# Shaping a minibinder against a PIN ribonuclease

The target is a PIN ribonuclease toxin from Actinomycetes, possibly one domain of a larger protein.

Target sequence: MLLDTHVLLWSLNGARKVSQRLIGVVNSERPVFFSAVSIVEIAIKSQRGTLPDMGDLVPHLQLAGFVELTLDSASAQEMSRFGGLARHDPFDRMLVGQAAAHKLNFETADHTLLSLGMPFIYDATQ

The site combines hydrophobic side chains on helices with loops whose exposed backbone offers hydrogen bonds. The binder is an 82-residue miniprotein.

Starting sequence: MINKILVKMLIGKAKQEDNEEIAEVLAEGKEEILDVAEKDPSEETIQKKIDEIIEENLGSSKVKEARKILYDPLVFILSFVN

Backbone model:
């Protein structure tokens, strides 16, 4: 599974919004992916003061067994298949494209993404 | 709520430092560490439990080495809780 940016951060701080199902997977031996796109989003928001500085996030995610997913052109091309996201946050659009390109389940709490009805987009709160 | 990611990071760090004996002891003591962390998610309390587990299984001489190895990941994850 690939976690969206907010779900990734909630899984680290134990936020109650994340379901026990998702917490169970994150704490299992199953591979859980995070995106380089989420790292860019966090860096930008930290520089703008809307998120705190998180220090060496990537090395610590890797210590916990999270697997980094890089952004490639195949993932970027998959974004064009989701025309209903044309006005959505570009970070979310890239993450959906990556999940589609890598055939990963995508975990999010974003109602707009969930309303697309895509079989690989899951509600992280359920 | 402290989730099991705490212990996974500590084990990962011990393995990264090529210290399989510390990693094994942390894995065996995982539930004890998580039980303490759930009741009091403070660095001091969690570190004391880790020290106890290391001393009991590997001896006093390994406690200082384990502290040095595990400090960074412990402080990092607790920055999200506190």
């Amino acid at each position: 599974m690939l976690l969206d940016t907010h779900v990734l951060l909630w899984s680290l701080n134990g936020a109650r919004k994340v379901s026990q199902r998702l917490i169970g997977v994150v704490n299992s031996e199953r591979p859980v992916f995070f995106s380089a796109v989420s790292i860019v989003e966090i860096a930008i928001k930290s520089q703008r003061g809307t998120l705190p500085d998180m220090g060496d996030l990537v090395p610590h995610l890797q210590l916990a067994g999270f697997v980094e997913l890089t952004l490639d052109s195949a993932s970027a091309q998959e974004m064009s298949r989701f025309g209903g996201l044309a006005r959505h946050d570009p970070f979310d659009r890239m993450l959906v494209g990556q999940a589609a390109a890598h055939k990963l389940n995508f975990e999010t709490a974003d109602h707009t993404l969930l309303s697309l009805g895509m079989p690989f987009i899951y509600d992280a709160t359920q | 709520m402290i989730n099991k990611i705490l212990v996974k990071m500590l084990i990962g760090k011990a393995k990264q430092e090529d210290n399989e004996e510390i990693a094994e002891v942390l894995a065996e003591g995982k539930e004890e560490i998580l039980d303490v962390a759930e009741k009091d998610p403070s660095e001091e309390t969690i570190q004391k439990k880790i020290d106890e587990i290391i001393e009991e299984n590997l001896g006093s001489s390994k406690v200082k080495e384990a502290r040095k190895i595990l400090y960074d990941p412990l402080v990092f994850i607790l920055s999200f809780v506190n």

At the outset, the binder's first helix lies against target Val26, Asn27, Leu63 and Ala64. Binder Phe76, in the fourth helix, meets target Leu57 and His60, while binder Phe80 reaches target Leu12, Asn13 and Met54. All structures and effects described here come from computational prediction, not measurement. Each round modifies the best design so far, the incumbent.

## 1. Met9Tyr, Asp72His, Phe76Asn and Ile77Val

Together, Met9Tyr, Asp72His, Phe76Asn and Ile77Val are predicted to diminish binding sharply. Binder Met9 and Phe76 originally flank target His60, so disrupted packing is plausible. The variant cannot be placed reliably, however, and no single substitution can be blamed.

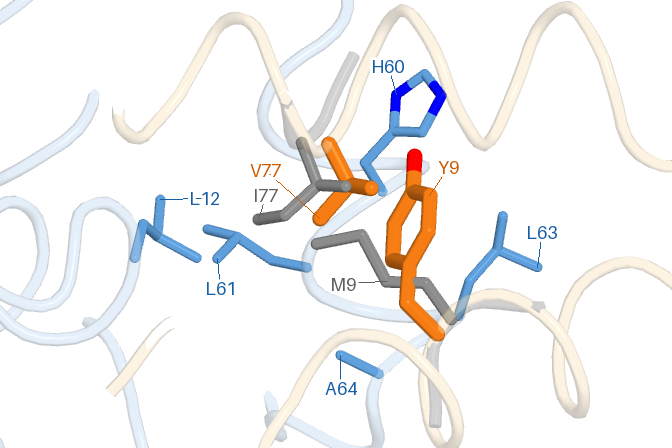
Met9Tyr and Ile77Val are overlaid on the earlier pose near target Leu12, His60 and Ala64, with old side chains gray, new ones orange and target residues blue. Each close-up shows one of several predicted models, with close polar atoms joined by dashes; a bond that most other predictions lack is treated as absent in the text.

## 2. Lys4Met and Lys8Arg

The variant with Lys4Met and Lys8Arg comes out ahead in the prediction and becomes the incumbent. Binder Arg8 keeps the lysine's hydrogen bonds to the backbone of target Val26 and Ser28 and also engages that of Asn27. Its branched donor group may compensate for position 4, which stays against target Asn27 but loses a backbone hydrogen bond.

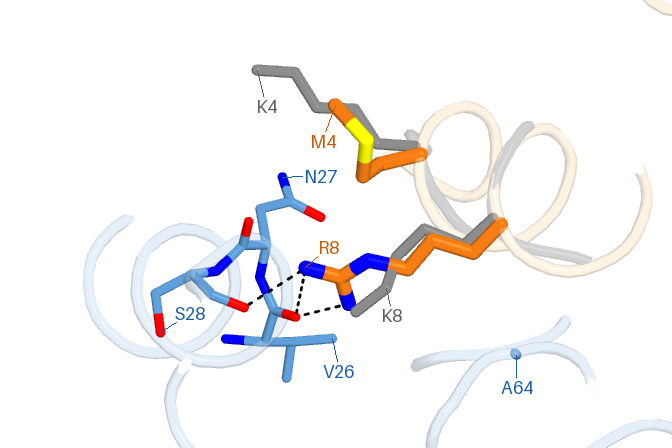
Lys8Arg and Lys4Met are shown beside target Val26, Asn27, Ser28 and Ala64.

## 3. Val63Thr

Val63Thr leaves predicted binding essentially unchanged and is not retained. Neither side chain makes lasting contact with the target from this fourth-helix position.

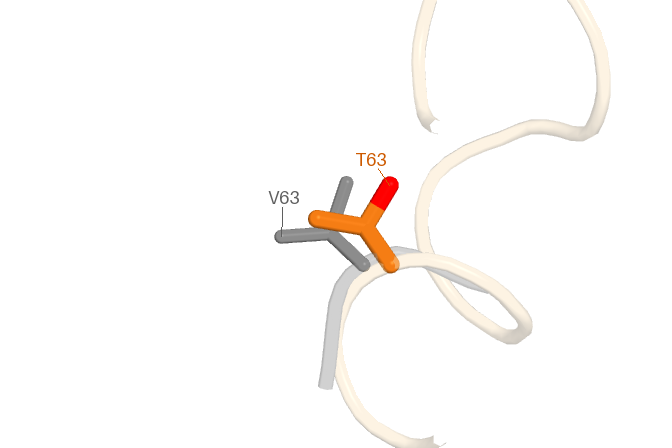
Val63Thr is shown with no target residue close enough to draw.

## 4. Gly12Asp, Lys13Ala, Phe76Leu and Phe80Tyr

Combining Gly12Asp, Lys13Ala, Phe76Leu and Phe80Tyr is expected to hurt severely. The set introduces a charge and shortens a side chain near hydrophobic target Leu63, while altering both aromatic contacts. Without a dependable pose, the cause remains open.

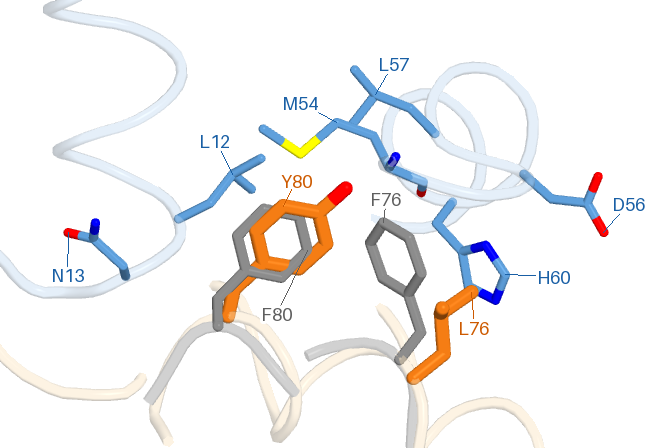
Phe80Tyr and Phe76Leu are overlaid on the earlier pose near target Leu12, Met54 and Leu57.

## 5. Ile5Arg, Lys13Leu, Leu78Phe and Phe80Trp

Ile5Arg, Lys13Leu, Leu78Phe and Phe80Trp are jointly predicted to boost binding, and all are carried forward. The binder shifts, and its Trp80 occupies a pocket formed by target Thr5, His6, Leu9, Ile42, Lys45 and Leu51. Binder Arg5 retains the isoleucine's packing against target Val26 and Phe66 and adds hydrogen bonds to the target backbone at Val26, Ala64 and Gly65.

Binder Leu13 gains contact with target His60, and binder Phe78 with target Asn13, while binder Arg8 gives up its bonds to target Val26 and Asn27. The gain belongs to the whole set.

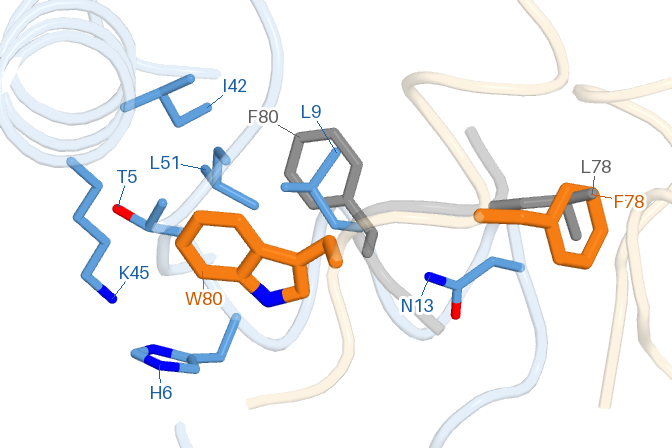
Phe80Trp and Leu78Phe are shown near target His6, Leu9, Asn13 and Leu51, with the old binder overlaid on the new pose.

## 6. Leu13Phe, Phe76Leu, Ile77Gly and Phe78Asp

With Leu13Phe, Phe76Leu, Ile77Gly and Phe78Asp, the design falls far behind in the prediction. In the incumbent, binder residues 76 to 78 cover target Leu12, Asn13 and the loop around Met54. Lost hydrophobic bulk and a helix-loosening glycine could both contribute, but no trustworthy pose emerges to support this.

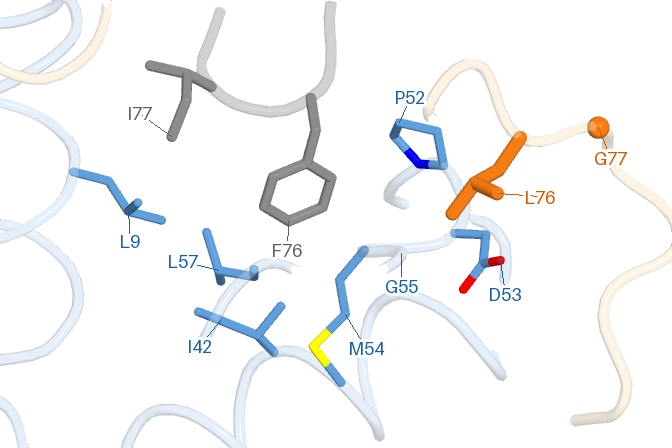
Phe76Leu and Ile77Gly are overlaid on the earlier pose near target Leu9, Ile42 and Met54.

## 7. Met9Leu and Phe76Lys

Met9Leu with Phe76Lys comes out level in the prediction, so the incumbent stands. Binder Lys76 exchanges the ring's broad packing for a salt bridge to target Asp53, keeping contact with Met54. Binder Leu9 adds contact with target Leu63. These gains and losses may cancel.

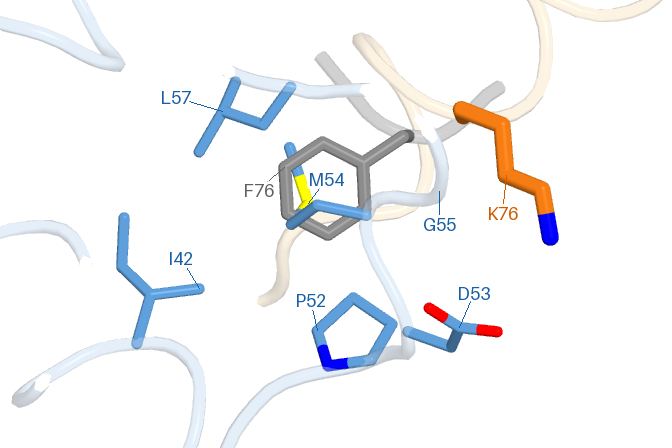
Phe76Lys is shown beside target Pro52, Asp53 and Met54.

## 8. Phe76Lys

Alone, Phe76Lys has no appreciable predicted effect and is not adopted. The lysine now lies along target Met54 and Gly55 without the salt bridge. In this background, neither that bridge nor an aromatic ring at position 76 appears necessary.

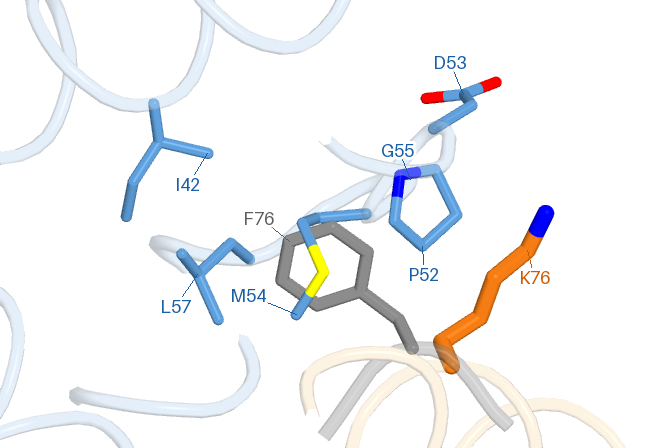
Phe76Lys is shown near target Met54, Gly55 and Leu57.

## 9. Phe76Lys and Trp80Phe

Pairing Phe76Lys with Trp80Phe is expected to help, and both enter the incumbent. Binder Phe80 keeps target His6, Leu9 and Leu51 as neighbours, trading Thr5, Ile42 and Lys45 for Trp10 and Met54. Because Phe76Lys alone is neutral, the gain points to Trp80Phe, at least alongside the lysine. The smaller ring may fit this largely hydrophobic pocket more comfortably.

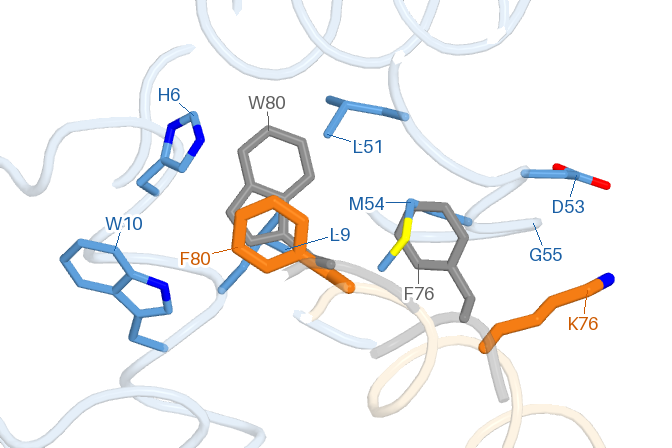
Trp80Phe and Phe76Lys are shown with target His6, Leu9, Trp10, Leu51 and Met54.

## 10. Asn3Trp, Gly12Val, Pro41Tyr and Ile77Val

The prediction puts the combination of Asn3Trp, Gly12Val, Pro41Tyr and Ile77Val far behind. Binder position 3 loses its hydrogen bond to the backbone of target Ser11, and the shorter Val77 only grazes target Leu12 and Asn13. New contacts, including a hydrogen bond from binder Tyr41 to the backbone of target Leu12, apparently fail to compensate.

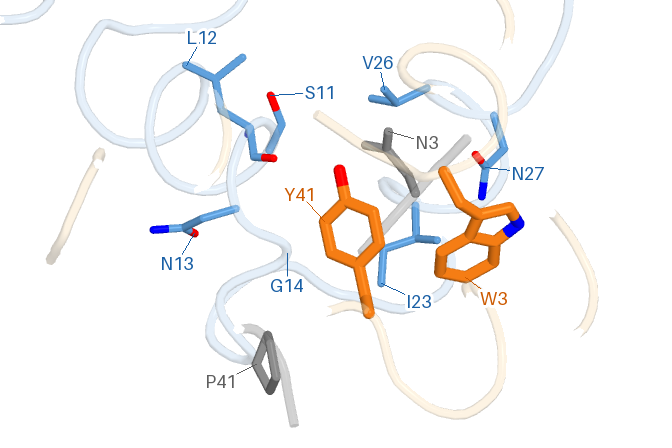
Asn3Trp and Pro41Tyr are shown near target Ser11, Leu12, Gly14 and Asn27.

## 11. Gln16Ile and Pro73Asn

Gln16Ile and Pro73Asn together are predicted to diminish binding greatly. Binder position 16 remains peripheral, while Asn73 replaces the proline's packing against target His60 with a hydrogen bond. Binder Arg5 and Ile77 lose their hydrogen bonds to target Ala64 and Asn13, respectively, suggesting a wider disturbance even though other bonds form.

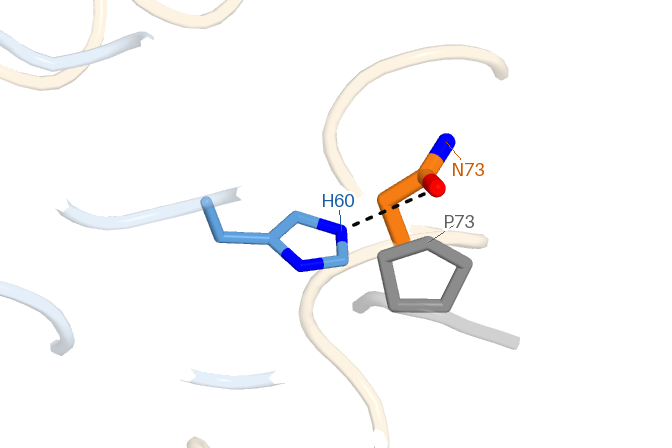
Pro73Asn is shown beside target His60.

## 12. Gly12Ile

Gly12Ile by itself is expected to hurt badly. Isoleucine rests against target Leu63, which glycine hardly reaches, but binder Ile77 loses its backbone hydrogen bond to target Asn13. Bulk here may keep the binder from seating fully, a reading consistent with the earlier variants carrying Asp12 or Val12.

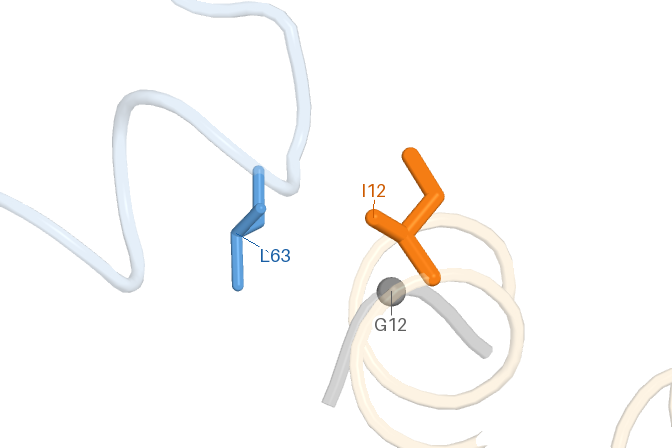
Gly12Ile is shown beside target Leu63.

## 13. Ile2Gly and Pro73Leu

Ile2Gly plus Pro73Leu comes out behind in the prediction. Binder position 2 loses contact with target Asn13, whereas binder Leu73 still meets target His60. Either the lost packing or the removal of proline's backbone constraint could be responsible.

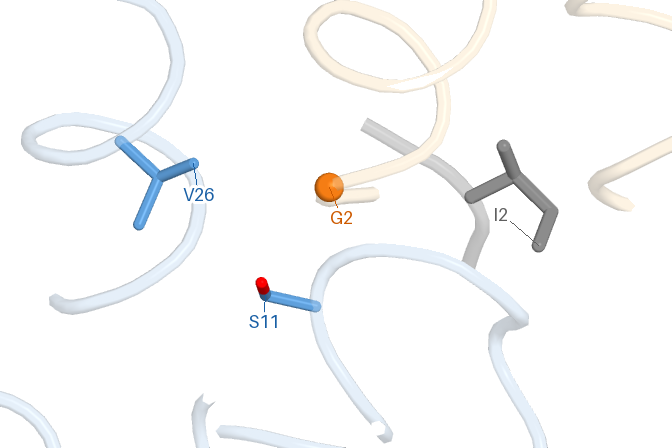
Ile2Gly is shown near target Ser11 and Val26, with the old binder overlaid on the new pose.

## 14. Met9Leu and Pro41Asn

Met9Leu and Pro41Asn make little difference to predicted binding, and neither is kept. Binder Leu9 preserves contact with target His60 and Ala64 and adds Leu63. Binder Asn41 replaces packing against target Gly14 with hydrogen bonds to the target backbone at Asn13 and Gly14, apparently an even exchange.

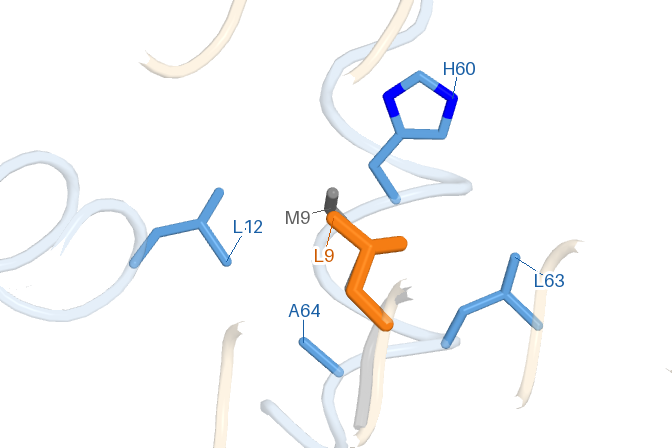
Met9Leu is shown among target Leu12, His60, Leu63 and Ala64.

## 15. Leu6Val, Arg8Met, Pro73Leu and Lys76His

As a group, Leu6Val, Arg8Met, Pro73Leu and Lys76His are predicted to diminish binding steeply. Binder position 8 loses target Gly65 and binder Leu13 loses target Leu63, but most packing persists, so the contacts do not explain so large a drop. As in rounds 11 and 13, binder Pro73 is replaced.

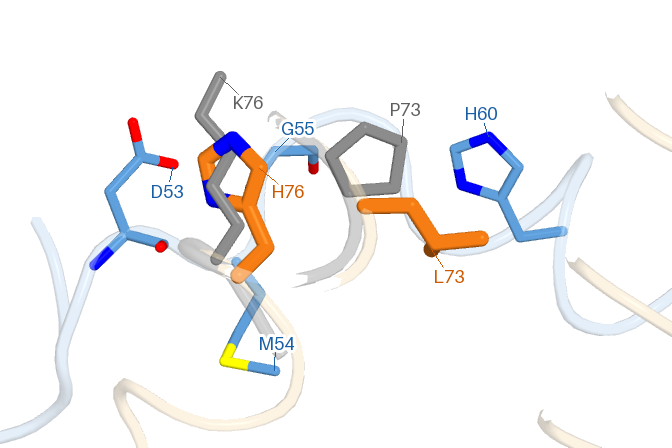
Lys76His and Pro73Leu are shown near target Met54, Gly55 and His60.

## 16. Met1Gln

Met1Gln is predicted to boost binding and joins the incumbent. Binder position 1 exchanges packing against target Ile23 for a hydrogen bond from its own backbone to target Asn27. Binder Ile2 settles against target Ser11, Val18 and Ile23, although binder Asn3 and Met4 lose hydrogen bonds. The benefit probably reflects a rearranged terminus more than the glutamine side chain's own contacts.

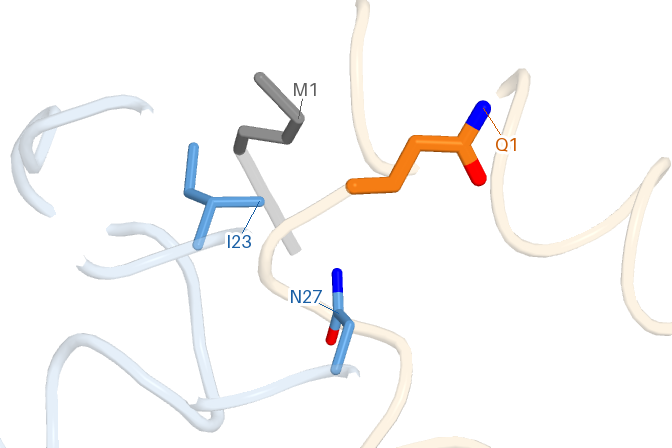
Met1Gln is shown near target Ile23 and Asn27, with the old binder overlaid on the new pose.

## 17. Ile2Lys and Arg5Ile

Ile2Lys with Arg5Ile is expected neither to help nor to hurt, leaving the incumbent in place. Binder Ile5 cannot make the arginine's hydrogen bonds, but nestles against target Ser11, Leu12, Val26 and Phe66. This packing, with new hydrogen bonds from the binder's N-terminal residues, may offset the loss.

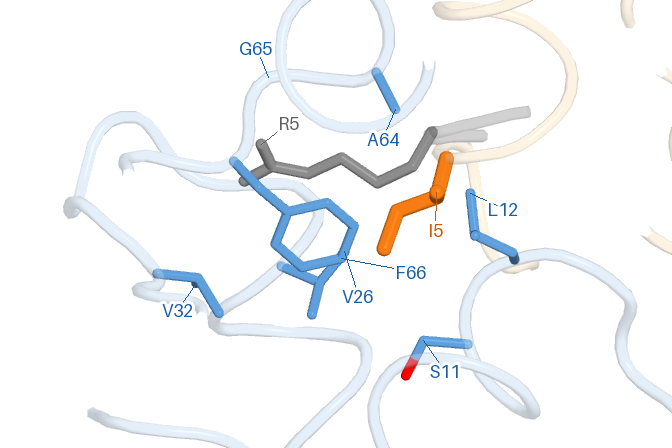
Arg5Ile is shown among target Leu12, Val26, Ala64 and Phe66.

## 18. Asn3Glu and Arg5Lys

Asn3Glu and Arg5Lys leave the design far behind in the prediction. Binder position 3 loses its hydrogen bond to the backbone of target Leu12 and disengages. Binder Lys5 keeps the positive charge and much of the packing, but none of the arginine's bonds to the target backbone. Either loss could matter.

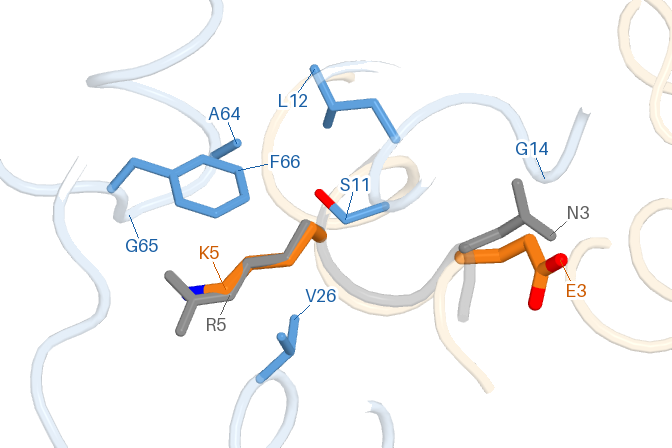
Arg5Lys and Asn3Glu are shown near target Leu12, Val26, Ala64 and Gly65.

## The final design and what the target wants

The best design is the incumbent from round 16, carrying Met1Gln, Lys4Met, Ile5Arg, Lys8Arg, Lys13Leu, Phe76Lys and Leu78Phe. It comes out far ahead of the start in the prediction, with a confidently modelled interface.

Final sequence: QINMRLVRMLIGLAKQEDNEEIAEVLAEGKEEILDVAEKDPSEETIQKKIDEIIEENLGSSKVKEARKILYDPLVKIFSFVN

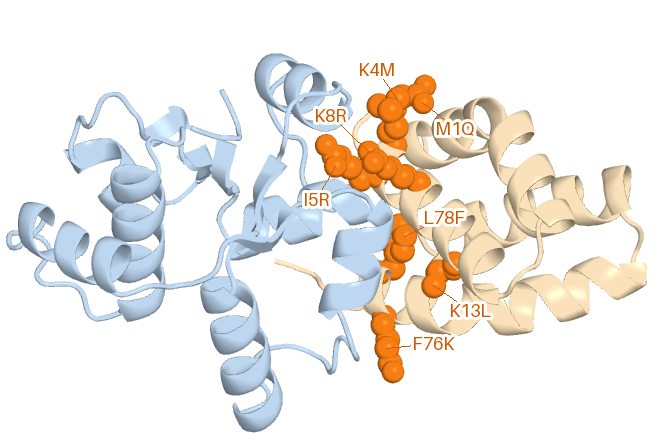
The final complex is shown with the target pale blue, the binder pale orange and side chains that differ from the start as orange spheres.

Near the binder's C-terminus, the predictions favor Phe80 in the pocket of target His6, Leu9, Trp10, Leu51 and Met54, supported by binder Ile77 and Phe78 around target Asn13. Position 76 accepts phenylalanine or lysine.

In the first helix, they favor Arg5, which both packs and bonds to exposed target backbone, although isoleucine serves alongside binder Lys2. Methionine or leucine at position 9 and leucine at 13 suit the patch around target His60, Leu63 and Ala64. At the N-terminus, Gln1 is favored, with Ile2 supplying packing and Asn3 a hydrogen bond.

The clearest thing to avoid is bulk at binder Gly12. Replacing binder Asn3, Pro73 or Ile77 also consistently accompanies predicted losses, though none is changed alone. Overall, the predictions favor a close fit that preserves hydrogen bonds involving the backbone over simply adding contacts.